A nanobody against a gammaproteobacterial toxin

The target is a toxin from Gammaproteobacteria, or possibly one domain of it: MTLQIHKQALAEQDLLDIWLYSYQQWGEAQADHYLDELNTAMQGLIDYPLAYRERLEFSPPVRICHHARHLIVYVVAERYLHIVRVLHESMDIEVLLSD

Its largely helical site is approached by a nanobody that starts as: QVQLVESGGGSVQAGGSLRLSCAASGSLFEFLLAGWYRQAPGKQRELVAAISIGGGAAYADFVKGRFTISRDNAKNTVYLQMNSLKPEDTAVYYCKASLDPLYFSSGRYDYWGQGTQVTVSS

Folding the sequences together gives this model.
Amino acid sequence: MTLQIHKQALAEQDLLDIWLYSYQQWGEAQADHYLDELNTAMQGLIDYPLAYRERLEFSPPVRICHHARHLIVYVVAERYLHIVRVLHESMDIEVLLSD
Amino acid sequence: QVQLVESGGGSVQAGGSLRLSCAASGSLFEFLLAGWYRQAPGKQRELVAAISIGGGAAYADFVKGRFTISRDNAKNTVYLQMNSLKPEDTAVYYCKASLDPLYFSSGRYDYWGQGTQVTVSS
């Protein structure tokens, strides 16, 4: 049984912001390519959903996969792998995830 | 089916201003990402400006602060305010909107307008 990916609303907003920033810095082709890389990384989590430890310092606990310049923040529940956020590695994740 | 209708193009003298509008019709969809592209004769279509549903925007380097993209979500409309126009800005301007930009590489959820001509005279 394969988990299904569900992106939460804030994660979708994060991805839009990443595209805009990447476009501004490196242009459309690179922005498209980077978003494809992130999507591939998120799809790849299905194969090893528990490979990253649960971070109990957050409520609810989350798992974090570091891909390139971003952190893919997710949880596994029932038949879904929920993408909670996609945050730049320099961001203060304790502040951003307290909401 | 979503249809994008551009308006506001036309002829203007160098230094003038135009405001382009792009209204979505037909379907009750919200654009997650929308933008303006332009194509001059003999050139490739190039992105001018993009805006997300949350209001974040990006601009091509050649804009240099002269254009402003904005959106009115209640009217499902995207605008491009073009100031300090130059003859080099002469092109057909196309509106593009995406309902699901997470499939960027495929273009499956992208919609294009038919274009509006902008002509800037010396």

The site combines nonpolar and aromatic target residues, including L15, L16, W19, L20, Y23 and L35, with polar ones such as Q24, E28, D32, D36 and N39. Numbering is sequential along each chain and follows no antibody scheme. Nothing here is measured: structures and outcomes alike are computed predictions.

Round 1 applies F31→L + D100→T + F104→W to the starting binder. In the CDR3 loop, F104 rests on target W19, D32 and L35, while the other two lack steady partners. With these mutations, predicted affinity falls sharply. No reliable pose emerges to show which is responsible.

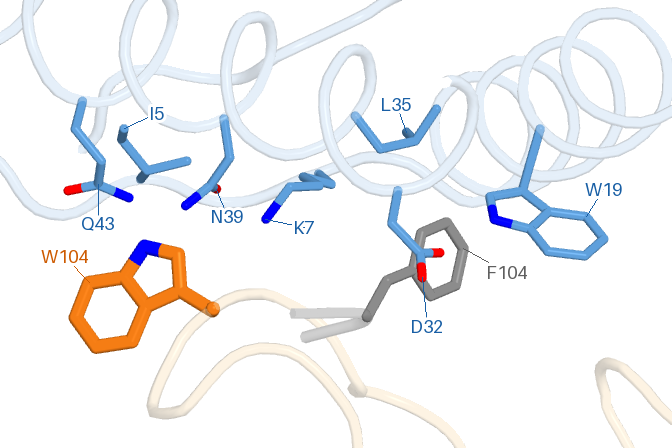
F104→W overlaid on the earlier pose, with the old side chain gray, the new one orange and target residues, including W19, D32 and L35, blue. Throughout, dashed lines are the polar contacts of just the one model drawn; the description keeps to bonds found in a majority of the models.

Round 2 tries L33→M + A50→M. In CDR1, L33 lies against target W19 and L20, which A50 in CDR2 only grazes. The pair is expected to lower affinity greatly. The complex cannot be modelled with confidence, but two long methionines may crowd the same patch.

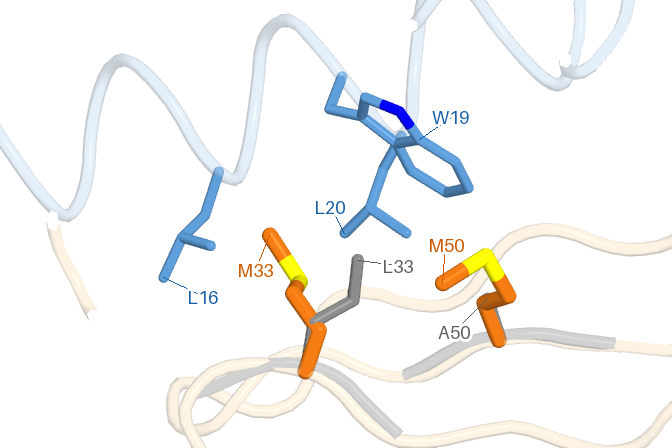
L33→M + A50→M overlaid on the earlier pose, beside target L16, W19 and L20.

Round 3 makes L32→K + Y103→D. CDR1's L32 touches target L16, and CDR3's Y103 has no lasting contact. This variant is predicted to bind better and becomes the running best. Binder K32 forms a salt bridge with target E12, while binder F104 trades target W19 for N39. The charge pairing plausibly helps, although neither mutation is tested alone.

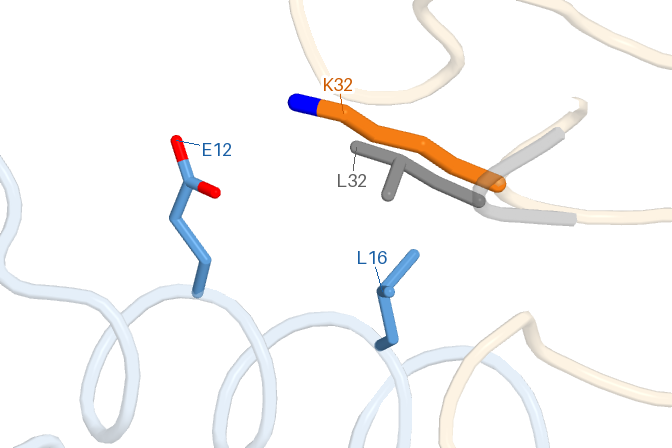
L32→K with target E12 and L16.

Round 4 combines K32→R + A50→G + G56→L. Binder K32 holds that salt bridge, and both CDR2 residues brush target L20. Predicted affinity afterward is much reduced. Arginine preserves the charge, but without a dependable pose the cause remains open.

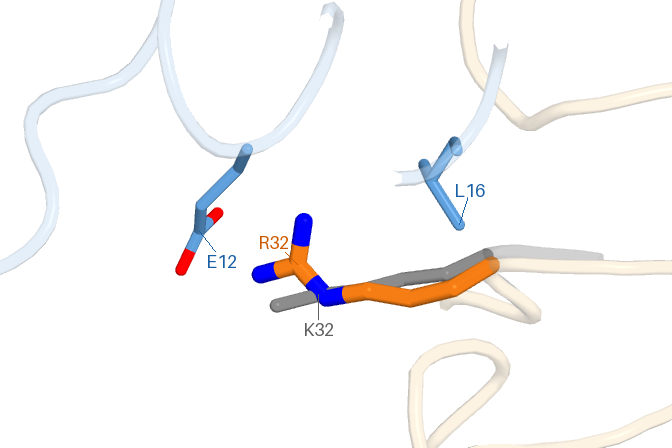
K32→R overlaid on the earlier pose, near target E12 and L16.

Round 5 introduces A58→P at a CDR2 alanine nestled against target L20 and Q24. Relative to the running best, the computed effect is far weaker binding, with no clear placement. Proline restricts the backbone and removes an amide hydrogen, which may distort this segment.

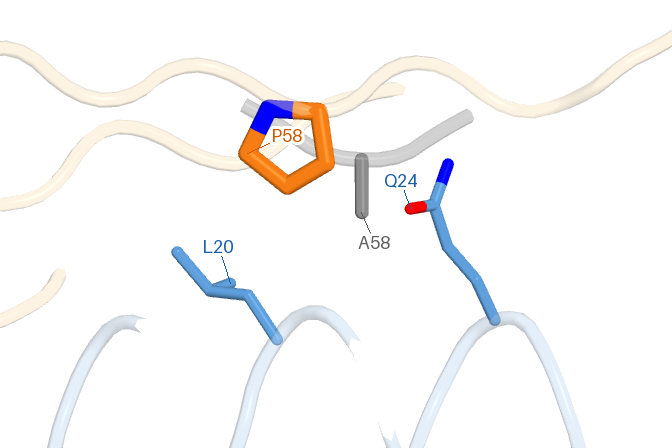
A58→P with target L20 and Q24.

Round 6 tests A58→L + F104→V + R108→Y. Binder A58 meets target L20 and Q24, F104 covers target L35, D36 and N39, and CDR3's R108 pairs with target D32. Through these mutations, modelled affinity drops steeply. The pose is uncertain, but crowding, a lost aromatic ring and a lost salt bridge could each contribute.

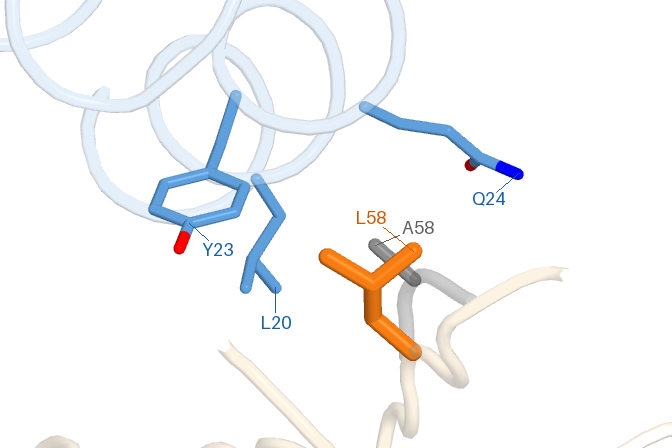
A58→L with target L20, Y23 and Q24.

Round 7 brings L33→M + A58→E, replacing the leucine on target W19 and the alanine on target L20 and Q24. The pair is expected to weaken binding severely. No convincing complex results, perhaps partly because a carboxylate is costly to bury beside leucine.

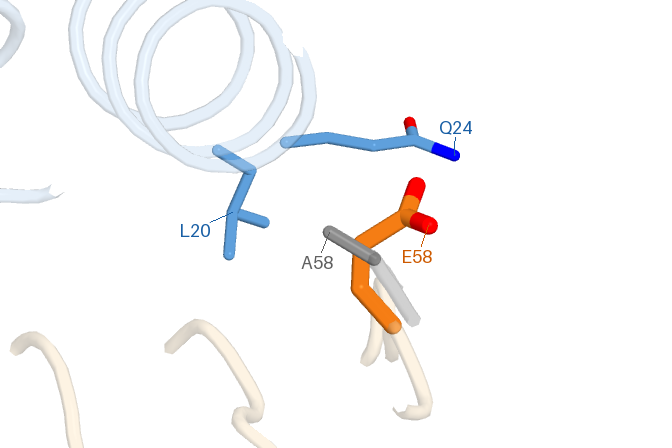
A58→E with target L20 and Q24.

Round 8 makes A57→V + A58→V in CDR2. Binder A57 skims target L20 and Q24, where A58 sits more snugly. The prediction is much poorer binding, without a settled pose. Every replacement tried at position 58 accompanies a large loss, suggesting little room there, though only proline is tested alone.

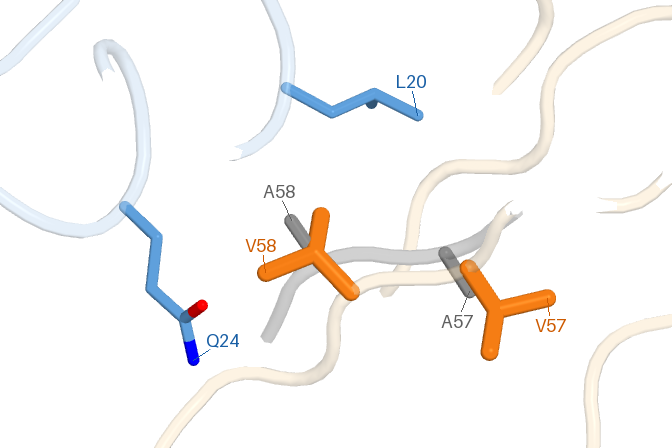
A57→V + A58→V with target L20 and Q24.

Round 9 tries L33→I, exchanging the leucine on target W19 for its isomer. Computed affinity after the exchange is greatly reduced. Binder I33 reaches target L16, W19 and L20, but binder S52 loses target L16 and A58 loses target L20. Branching nearer the backbone may dislodge CDR2, outweighing the added contacts.

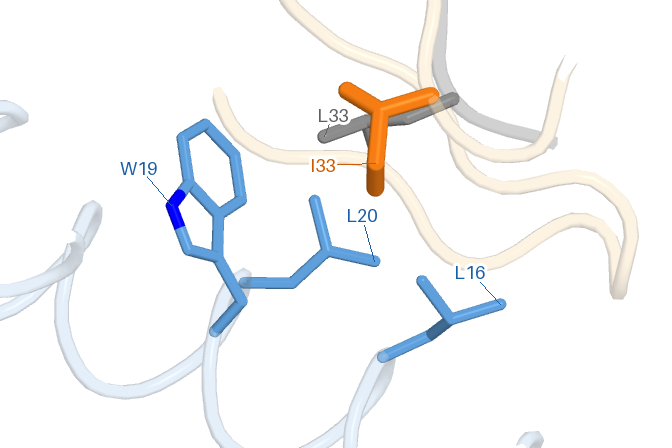
L33→I with target L16, W19 and L20.

Round 10 alters CDR3 with S98→A + P101→V + S105→I. Neither serine has a steady partner, and P101 scarcely reaches target L16. The predicted effect is to improve binding, and all three mutations carry forward. Binder V101 now lies on target L15, L16 and W19, and I105 on target W19, D32 and L35, while A98 remains unengaged. Fuller burial of the nonpolar surface probably explains the joint gain.

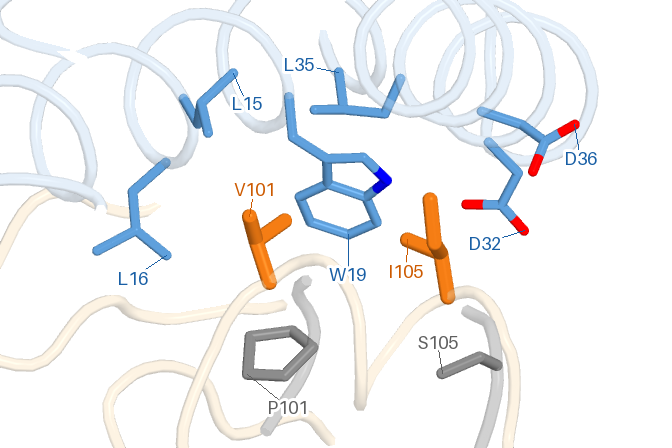
P101→V + S105→I with target L15, L16, W19, D32 and L35.

Round 11 introduces L33→F where leucine contacts target L16 and W19. With this mutation, predicted affinity falls a long way. The ring keeps only target L16, and framework residues Y37 and L47 lose their hydrogen bonds to target E28 and Y23, respectively. The extra bulk seems to lever the framework away.

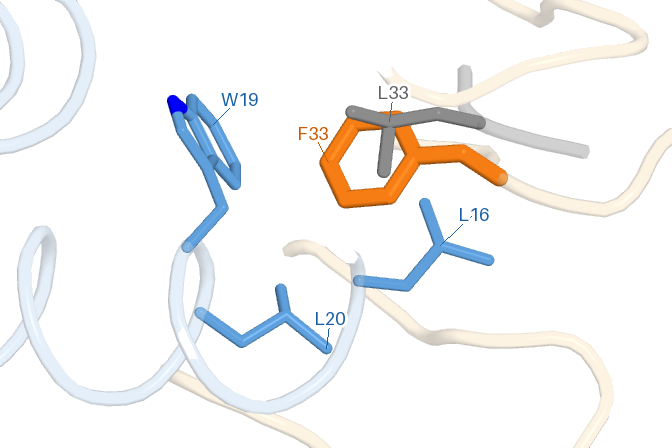
L33→F with target L16, W19 and L20.

Round 12 tests F104→W alone, at a residue now leaning on target W19. It is expected to raise affinity and joins the running best. Tryptophan keeps that contact, while binder I105 shifts from target W19 to D36 and V101 releases target L16. The broader ring may fit its aromatic partner better. The same mutation appears in round 1 with different companions and an earlier CDR3, so a group's loss says little about each member.

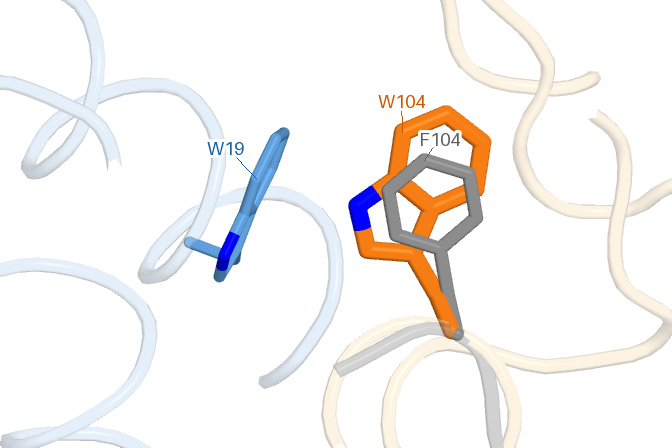
F104→W with target W19.

Round 13 makes the reversion I105→S, removing a side chain that spans target D32, L35 and D36. This variant is predicted to bind less well. Serine retains only target D32, suggesting that isoleucine's bulk is useful even between acidic residues.

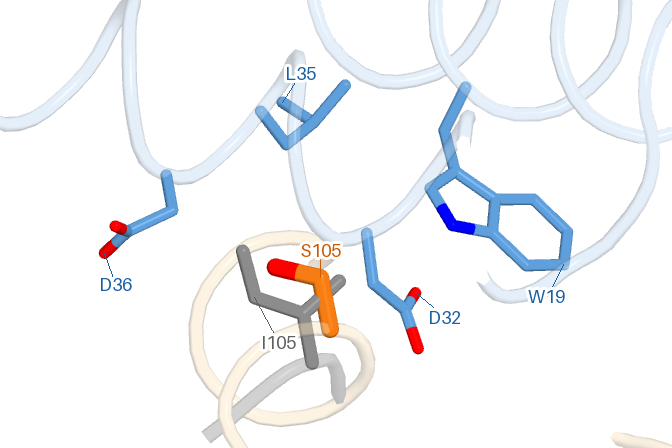
I105→S with target W19, D32, L35 and D36.

Round 14 pairs S52→T + G56→N in CDR2. Both original residues graze target L20, and S52 also skims target Q13. Modelled affinity is essentially unchanged, so the running best stands. Binder T52 settles against target L16 and L20, and N56 lightly touches target D17 and L20. These positions apparently tolerate modest growth without net benefit.

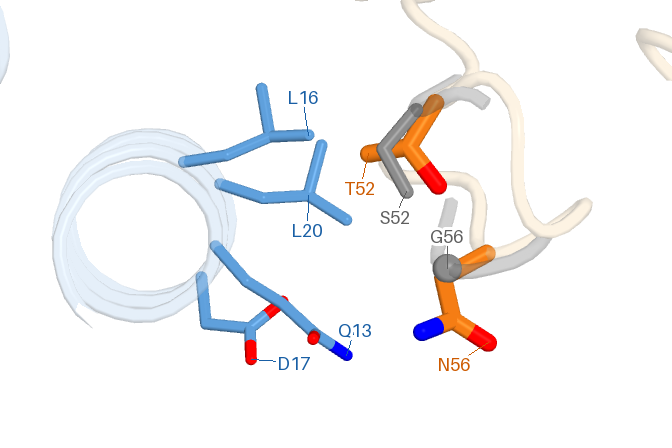
S52→T + G56→N with target Q13, L16, D17 and L20.

Round 15 applies K32→P + A57→V + I105→V. Binder K32 by now rests on target L16, A57 brushes target L20 and Q24, and I105 covers target D32, L35 and D36. Against the running best, the computed effect is a large loss of binding. Proline hardly reaches target L16, V57 remains marginal, V105 misses target D36, and binder L47 loses its backbone hydrogen bond to target Y23. Proline may reshape CDR1, but its share cannot be separated.

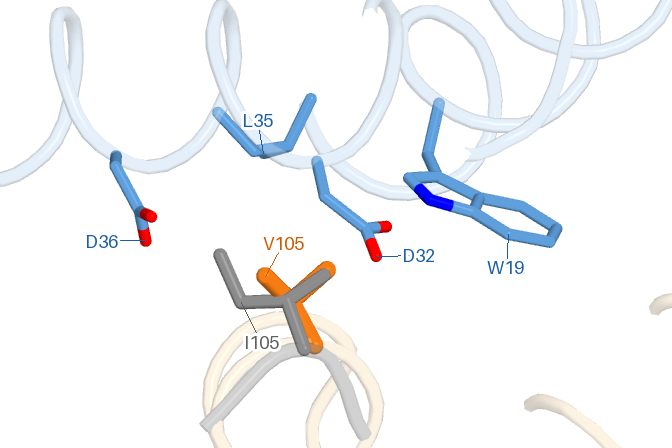
I105→V with target W19, D32, L35 and D36.

Round 16 combines L33→P + A50→V + V101→M. All three original residues touch target W19, with L33 also on target L16 and V101 on target L15 and L35. With these mutations, predicted affinity declines sharply. Binder M101 packs broadly and adds a backbone hydrogen bond to target E12, but P33 and V50 leave target W19, and binder L47 loses its hydrogen bond to target Y23. Disruption around the target tryptophan probably outweighs any gain in CDR3.

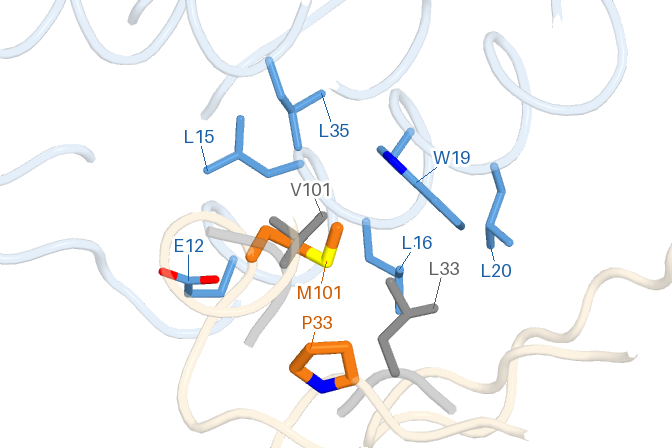
L33→P + V101→M with target E12, L15, L16, W19, L20 and L35.

The best design overall comes from round 12 and carries L32→K + S98→A + P101→V + Y103→D + F104→W + S105→I. It has a confidently modelled interface and is predicted to bind far better than the start: QVQLVESGGGSVQAGGSLRLSCAASGSLFEFKLAGWYRQAPGKQRELVAAISIGGGAAYADFVKGRFTISRDNAKNTVYLQMNSLKPEDTAVYYCKAALDVLDWISGRYDYWGQGTQVTVSS

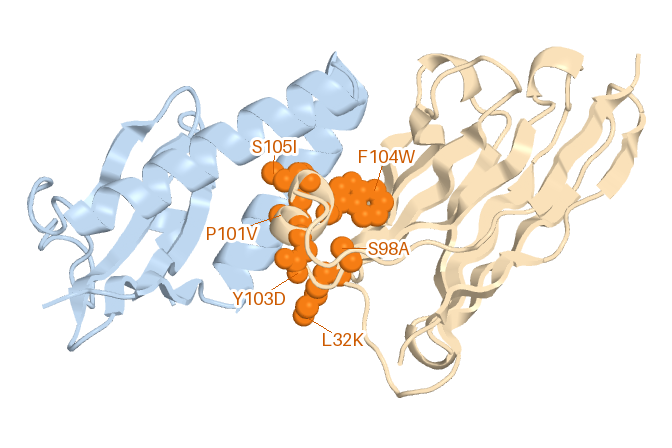
The whole final complex, with the target pale blue, the binder pale orange and side chains that differ from the start as orange spheres.

The predictions favor a binder that surrounds target W19 with well-fitted nonpolar side chains: L33, L47, A50, V101 and the large aromatic W104. Isoleucine at binder position 105 extends that cover across target D32, L35 and D36. Lysine at position 32 belongs to a favorable pair, though it ends up against target L16 without its earlier salt bridge. Hydrogen bonds complete the interface, from binder Y37 to target E28 and through backbone contacts of binder L47, V48, Y59 and A60 with target Y23 and Q24.

The predictions also favor keeping leucine at binder position 33 and alanine at 58, since every variant that replaces either fares far worse. They argue against shrinking position 105, against proline at 58 and probably in CDR1, and against gaining local contacts at the cost of the framework's hydrogen bonds.